Sequence changes in a nanobody designed against a DUF2493 domain-containing protein

Target, a DUF2493 domain-containing protein: MIVIACGGRDFADGAFVVSALDALHRKTPISVLLNGGAHGADRHALVWAASAGVDHITYHANWKKHGRAAGPRRNAEMLKAAISIGAQLGETVGVVAFAGGAGTADMKRQSQKANVKVWEPVQ

Starting nanobody, numbered sequentially along the chain: QLQLVESGGGLVQAGGSMRLSCAASGFTNIRATGWHRQAPGKQRELVAKIGRRSTYYDDSVKGRFTISRDNTKNTVYLQMNSLKVEDTAVYYCAALGIDPYRLFVYWGQGTQVTVSS

Computed backbone of the complex, before any changes:
């Protein structure tokens, strides 16, 4: 499975992030985890991937080049990459969205529009 | 830049066994490696994949096929047992490459597996 992880910059419950990703990985092994490089949920997911021996890549937003559009552009780039790799490898693409703000809402909206499943774990 | 070389394909009777090998060269940091197959007129499909601590098999091959890795030879194997005519395909080795900023898929040239009844 190709997984995008997202959530709030203030999402502090790392144990919950680990538990959710472990459950997903056990059911359908994660080949690569994509994240946006933010604090909070993104960082917890990155730490999980490193500990679980799961390949991961970070897509940073270029705020200086794109201003307010940087977040949505990075989310679009990340989604496009996940879909392309999933299609080439014949693997399912999914998004795990932890509680978050506008950036997380944008990631969910773009994913739903592209018919990519969004899983929102409840604490 | 990365080259994957498959070997071990050929003709086999149904119920027989065959082992495919995939040797990687050029890069030494390949993390995930998988086997895919493409039957005539069909799309390429995932057969098996191996991570550092996990394996996956398509339901059609589970219990018959085994993926393994020899890190000392940088080689991935696909042991295929109880072969069926439906397993006839070109088998491709794949590796997921990570540039700090991009994801790539590297493919081998493919090796033909033909299962006769």
């Amino acid at each position: 499975m190709i997984v995008i992880a997202c959530g709030g910059r203030d999402f502090a419950d790392g144990a919950f992030v680990v538990s959710a990703l472990d459950a997903l990985h056990r059911k359908t092994p994660i080949s690569v985890l994509l994240n946006g490089g933010a604090h909070g949920a993104d960082r917890h997911a990155l730490v999980w991937a490193a500990s679980a021996g799961v390949d991961h890549i970070t897509y940073h937003a270029n705020w200086k080049k794109h201003g307010r559009a940087a977040g949505p552009r990075r989310n679009a780039e990340m989604l496009k990459a996940a879909i392309s790799i999933g299609a080439q490898l014949g693997e399912t693409v999914g998004v795990v969205a932890f509680a978050g703000g506008a950036g997380t809402a944008d990631m969910k909206r773009q994913s739903q529009k592209a018919n990519v499943k969004v899983w929102e774990p409840v604490q | 830049q990365l080259q994957l070389v498959e070997s071990g394909g050929g003709l086999v009777q149904a119920g027989g066994s065959m082992r495919l090998s995939c040797a990687a060269s050029g890069f030494t940091n390949i993390r995930a490696t998988g086997w895919h197959r493409q039957a005539p007129g069909k799309q390429r499909e995932l057969v098996a994949k191996i991570g550092r601590r996990s394996t996956y098999y398509d339901d059609s091959v589970k219990g018959r096929f085994t993926i393994s890795r020899d890190n000392t030879k940088n080689t991935v194997y696909l042991q295929m047992n109880s072969l069926k005519v439906e397993d006839t395909a070109v088998y491709y080795c794949a590796a997921l490459g990570i540039d700090p900023y991009r994801l790539f898929v590297y493919w081998g040239q493919g090796t033909q597996v033909t299962v006769s009844s």

All structures and effects on binding described here were computed predictions, not measurements.

(1) R53H/L96T/L103W, made with the starting nanobody as the template, was predicted to be very harmful. In the template, CDR3 residues Leu96 and Leu103 lay against target Val32 and Ile85, with Leu103 also reaching target Leu34 and Ile57. Arg53 in CDR2 hydrogen-bonded to the target Ser51 backbone. The new design could not be placed reliably on the target. A polar threonine and a bulky tryptophan may have suited this aliphatic patch poorly, and the template was kept.

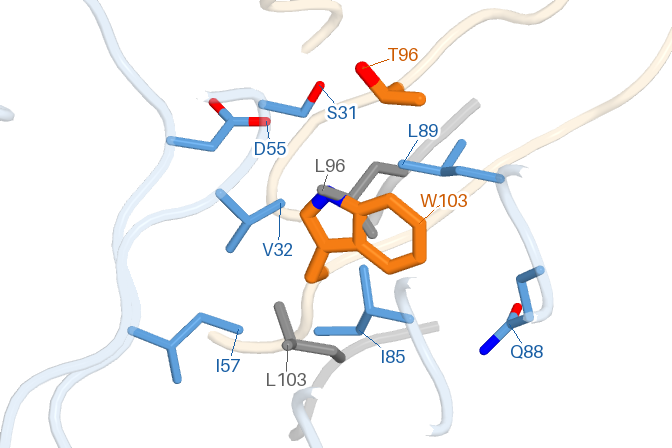
L103W and L96T near target Val32, Ile57 and Ile85, with old side chains in gray, new ones in orange and target residues in blue. In every panel, a dashed line is a polar contact in that particular model; some don't hold up in repeat predictions, and the text doesn't count them.

(2) With R31E/T55L/D99G, predicted affinity fell sharply. Arg31 in CDR1 had formed a salt bridge with target Asp55, whereas binder Thr55 and Asp99 only grazed target Pro29 and Ile57, respectively. No dependable model of the new complex emerged. Glutamate at position 31 would set one negative charge against another, a plausible cause that was not tested alone.

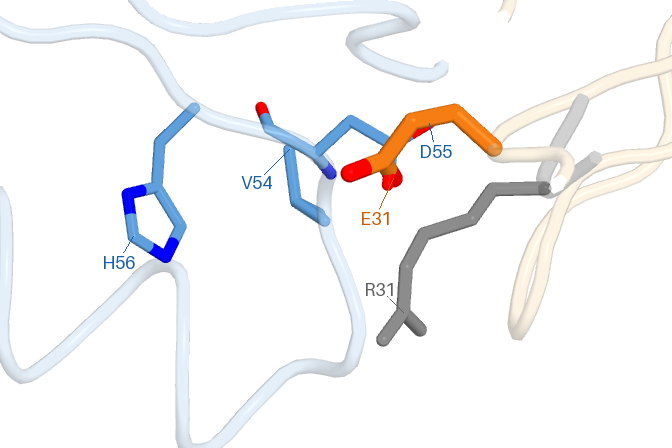
R31E overlaid on the template's pose, beside target Val54, Asp55 and His56.

(3) The predicted effect of I98V/L103F/F104E was strongly negative. Binder Ile98 had rested on target Asp55 and Ile57, but the shorter valine made no lasting contact, and neither did Glu104. Phe103 kept target Ile85 while trading Val32, Leu34 and Ile57 for Tyr59 and Ala81. The nanobody shifted, and new hydrogen bonds to target Asp55 and His56 apparently did not offset the lost CDR3 packing.

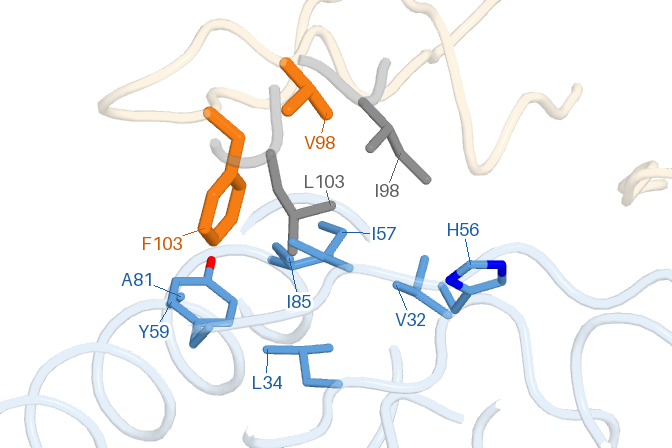
L103F and I98V with target Val32, Leu34, Ile57, Tyr59, Ala81 and Ile85.

(4) R53W/T55Y/V105W was far inferior to the template by the score. Binder Arg53 had lain against target Ala52, Thr55 near target Pro29, and Val105 in CDR3 against target helix residues Gln88 and Leu89. The three large aromatic replacements may have crowded the interface, although the resulting arrangement was too uncertain to show this.

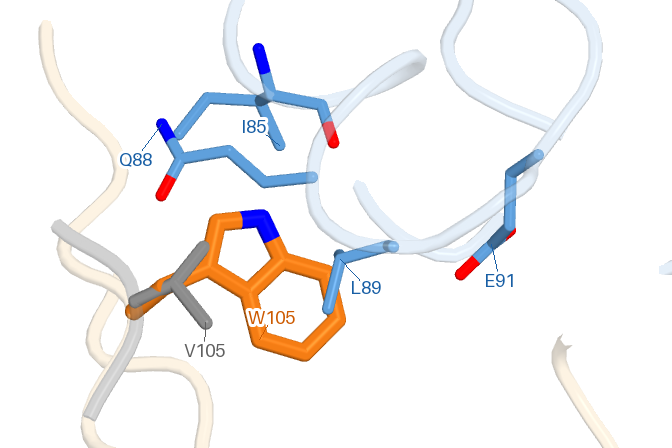
V105W superimposed on the template's pose, near target Ile85, Gln88 and Leu89.

(5) R53S/P100G/V105A was predicted to be helpful, and this design became the template. Binder Ala105 retained the packing on target Gln88 and Leu89 and added a backbone hydrogen bond to Gln88. Ser53 gave up the arginine's bond to target Ser51, and Gly100 only brushed target Ile57. Elsewhere, binder Tyr101 gained packing and a backbone hydrogen bond with target Tyr59, and framework Trp107 bonded to the target Gln88 backbone, although framework His36 lost its contacts with target Leu89. A smaller residue at 105 and a more flexible one at 100 may have let CDR3 settle closer, but no single change could be credited.

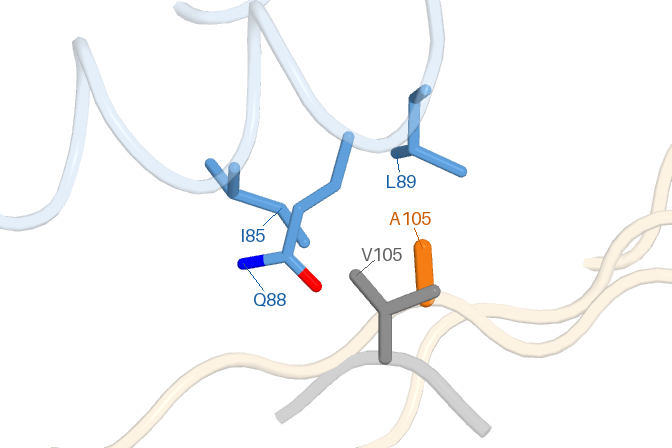
V105A with target Ile85, Gln88 and Leu89.

(6) G51L/Y56F/F104T lowered predicted affinity greatly. In CDR2, Leu51 pressed on target Ser31, whereas the glycine had only skimmed target Gly53. Binder Phe56 lost the tyrosine's contact with target Pro29, and Thr104 made no stable contact. The nanobody moved, and its Lys49 lost hydrogen bonds to target Pro29 and Ser31 while gaining one to Leu89. Added bulk at position 51 may have displaced the loop.

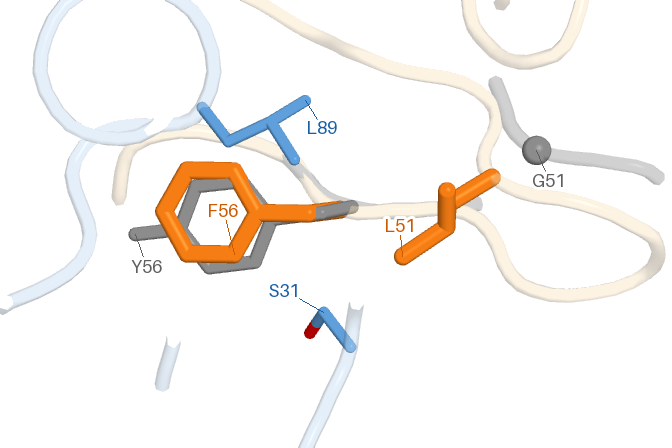
G51L and Y56F near target Ser31 and Leu89, with the template overlaid on the new pose.

(7) R31K/I98V/Y101G had a negative predicted effect. Binder Lys31 still touched target Asp55 but formed no salt bridge, and Val98 kept target Ile57 while losing Asp55. Gly101 lost both the packing and the backbone hydrogen bond that tyrosine had made with target Tyr59. A new salt bridge from binder Arg102 to target Glu77 and a backbone bond from binder Ser53 to target Gly53 seemed insufficient to compensate.

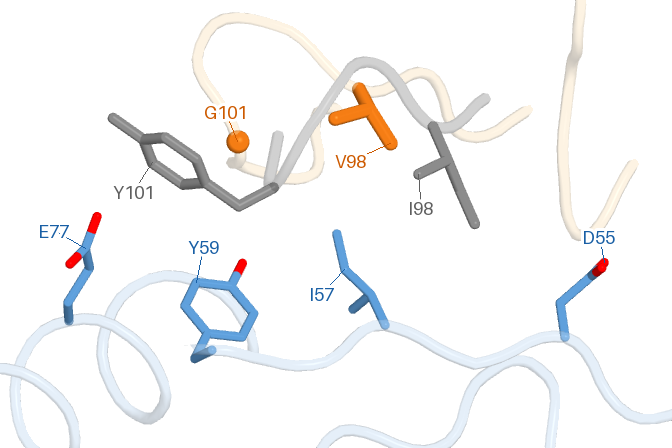
Y101G and I98V with target Asp55, Ile57, Tyr59 and Glu77.

(8) S53N/L103I/A105L was predicted to be highly harmful. In the template, Leu103 covered target Val32, Leu34, Ile57 and Ile85, Ala105 sat against target Gln88 and Leu89, and Ser53 made only glancing contact. The design had no well-defined position on the target. Isoleucine branches closer to the backbone than leucine, and leucine needs more room than alanine, so shape may have mattered beyond hydrophobicity.

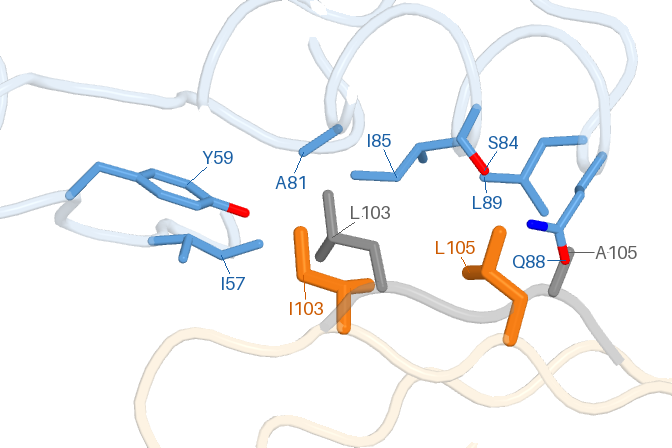
L103I and A105L with target Ile57, Ile85, Gln88 and Leu89.

(9) With A32L/G51S/R52H, predicted affinity rose, and this design became the template. Where glycine had hardly met the target, binder Ser51 lay on target Pro29, hydrogen-bonded to the Ile30 backbone and bonded through its own backbone to His25. Binder His52 rested on target Ala52, giving up the arginine's contacts with Gly53 and salt bridge with Asp55. Binder Leu32 made no persistent contact. Nearby, binder Ser54 gained a bond to the target His25 backbone, and Lys49 exchanged its bonds to target Pro29 and Ser31 for one to Thr28. This rebuilt CDR2 network probably outweighed the losses, which included binder Leu103's contact with target Val32.

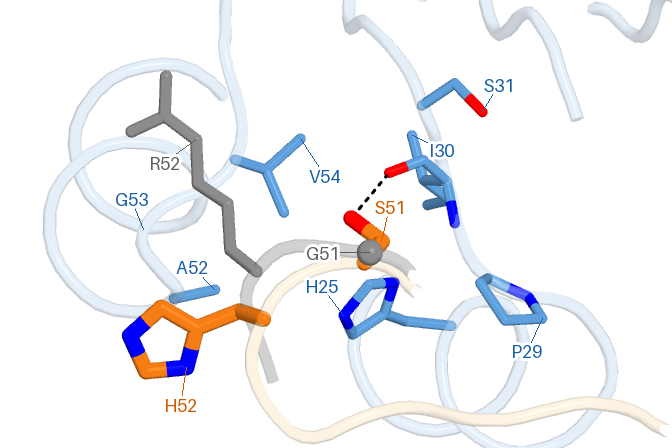
R52H and G51S near target His25, Pro29, Ile30 and Ala52, with the earlier binder overlaid on the new pose.

(10) R31A/H52N/S54N was much inferior by the score. Binder Ala31 could not form the salt bridge to target Asp55, and Asn52 only grazed target Ala52. Asn54 stayed on target Pro29 but lost the serine's bond and packing with His25. The bonds from binder Lys49 to target Thr28 and from binder Ser51 to target His25 also disappeared, suggesting that both CDR1 and CDR2 had loosened.

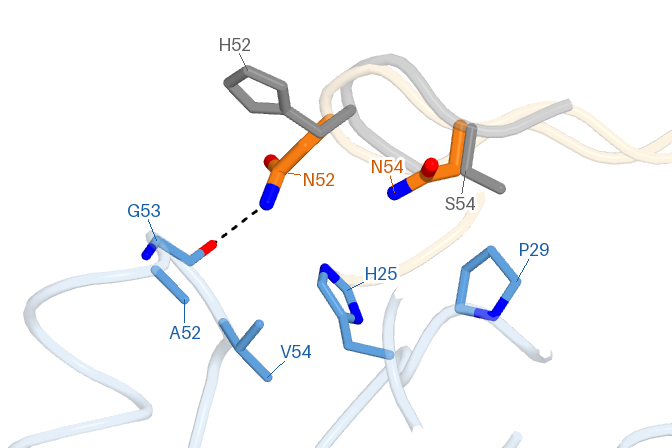
S54N and H52N near target His25, Pro29 and Ala52, with the template overlaid on the new pose.

(11) For R31K/R102K/L103F, the predicted effect was strongly negative. Binder Lys31 preserved the salt bridge to target Asp55, residue 102 remained without stable contacts, and Phe103 kept target Ile57 and Ile85 while adding Ala81. These local contacts did not explain the result. The cause may have lain partly in CDR2, where Lys49 and Ser51 again lost their bonds to target Thr28 and His25.

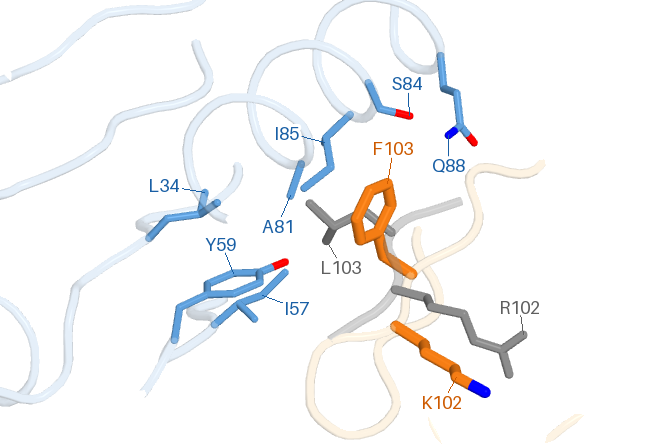
L103F and R102K with target Ile57, Tyr59, Ala81 and Ile85.

(12) Y101G/R102G/L103F caused a steep fall in predicted affinity. Binder Tyr101 had lain along target Thr58 and Tyr59, with a backbone bond to the latter, but neither new glycine held a contact. Phe103 kept target Ile57 and exchanged Ile85 for Tyr59. The nanobody was repositioned, losing the same two CDR2 bonds. Three consecutive glycines at positions 100 to 102 may also have left CDR3 too mobile.

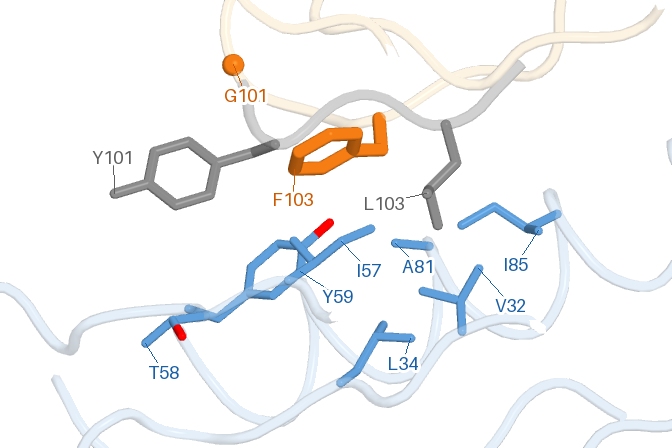
L103F and Y101G with target Ile57, Thr58, Tyr59 and Ile85.

(13) R31K/S54G/Y101G was predicted to be very harmful. Binder Lys31 touched target Asp55 without a salt bridge, Gly54 lost the serine's contacts with target His25 and Pro29, and Gly101 no longer engaged target Thr58 and Tyr59. All three loops thus gave up interactions, which a new salt bridge between binder Lys49 and target Glu91 apparently could not replace.

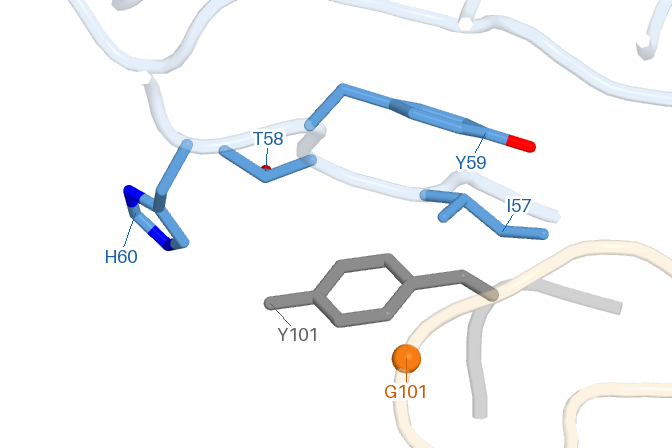
Y101G beside target Ile57, Thr58, Tyr59 and His60.

(14) R31K/L96A/I98V ranked far below the template by the score. Binder Leu96 had contacted target Ser31, Val32, Ile85 and Leu89, while Ile98 lay on target Asp55 and Ile57 and Arg31 paired with that aspartate. The new complex could not be modelled with confidence. Shortening both aliphatic side chains plausibly left the hydrophobic patch underfilled.

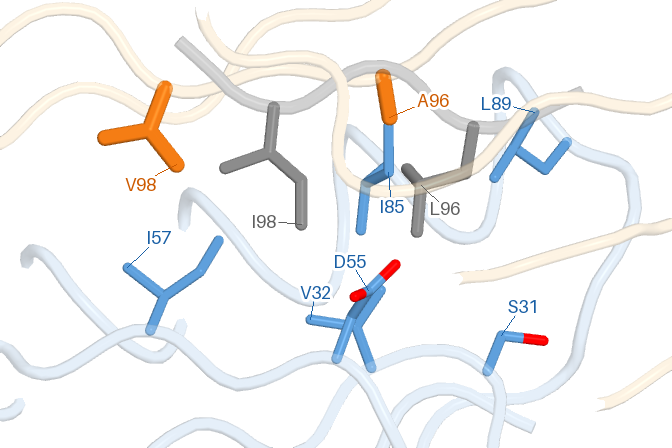
L96A and I98V with target Val32, Asp55, Ile57, Ile85 and Leu89.

(15) After S54N/A94L/L103M, predicted affinity dropped steeply. In the template, Ser54 bonded to target His25, Ala94 just reached target Leu89, and Leu103 sat on target Ile57 and Ile85. No trustworthy placement was found, so the cause remained open. Asn54 had already lacked its His25 bond in design 10, and a flexible methionine may have fitted less snugly than leucine.

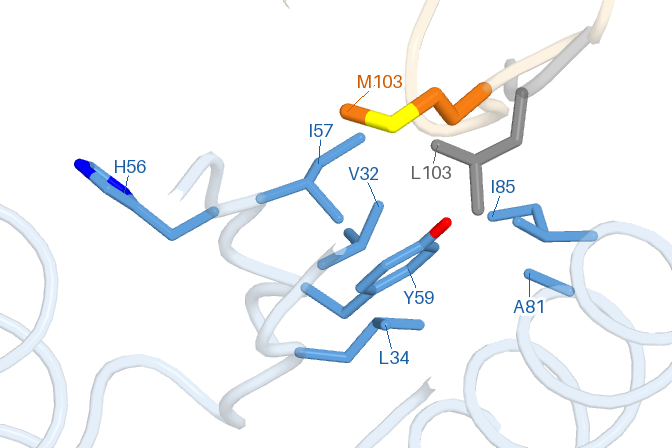
L103M with target Val32, Leu34, Ile57 and Ile85.

(16) R31H/G100D/A105Q had a large negative predicted effect. Histidine, shorter than arginine and mostly uncharged, was unlikely to sustain the salt bridge to target Asp55. Binder Asp100 introduced a charge where glycine had grazed target Ile57, and Gln105 added polar bulk where alanine had met target Gln88 and Leu89. These explanations were tentative because the design's orientation on the target was unresolved.

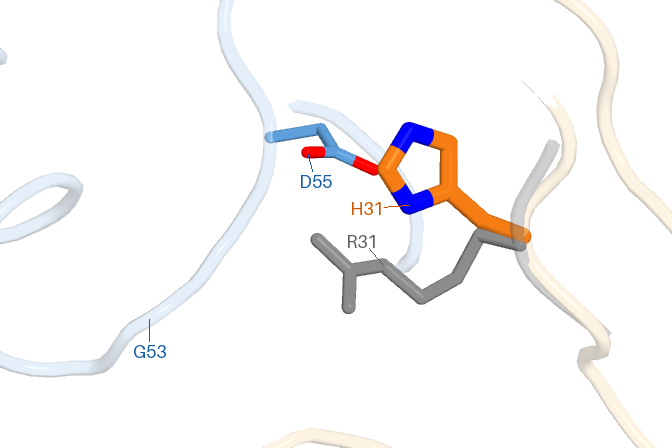
R31H overlaid on the template's pose, near target Gly53 and Asp55.

(17) S51R/T55S/A105E was predicted to be severely harmful. Binder Ser51 had fitted among target His25, Pro29 and Ile30, and Ala105 against target Gln88 and Leu89, while Thr55 only skirted target Arg26 and Pro29. Long, charged side chains may have been too much for the two closely fitted sites, though no reliable complex was available to confirm it.

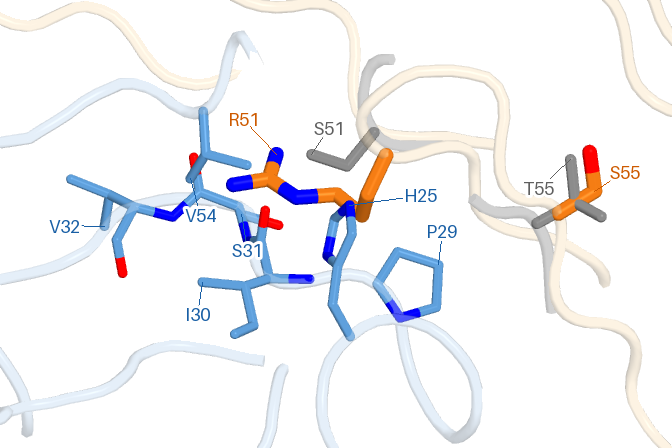
S51R and T55S superimposed on the template's pose, near target His25, Pro29, Ile30 and Ser31.

Design 9 was the best overall, combining R53S/P100G/V105A with A32L/G51S/R52H. It was far superior to the starting nanobody by the score, and its interface was modelled with confidence.

Its sequence: QLQLVESGGGLVQAGGSMRLSCAASGFTNIRLTGWHRQAPGKQRELVAKISHSSTYYDDSVKGRFTISRDNTKNTVYLQMNSLKVEDTAVYYCAALGIDGYRLFAYWGQGTQVTVSS

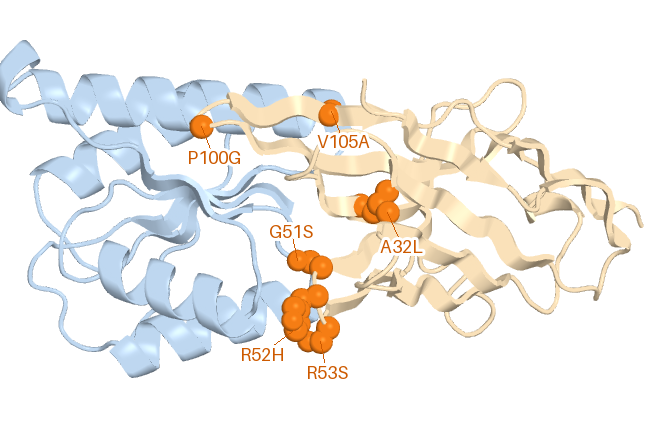
The whole final complex, with the target in pale blue, the nanobody in pale orange and side chains that differ from the start as orange spheres.

The predictions favored a binder that covered the target's hydrophobic patch (Val32, Ile57, Ile85 and Leu89) with closely fitting aliphatic side chains, supplied by Leu96, Ile98 and Leu103. Around these, they favored binder Arg31 paired with target Asp55, an aromatic Tyr101 against target Thr58 and Tyr59, and a small Ala105 that joined framework Trp107 at target Gln88 and Leu89. In CDR2, the preferred arrangement had small hydrogen-bonding serines at 51 and 54 beside target His25 and Pro29, supported by Lys49 at target Thr28, His52 at target Ala52 and Tyr56 on target Pro29.

The predictions disfavored designs that replaced binder Arg31, Ser54 or Leu103, even conservatively, shortened Leu96 or Ile98, removed the Tyr101 ring, or put large side chains at 51 or 105. Because every design carried three changes, each of these preferences was inferred from combinations, and none was established for a position alone.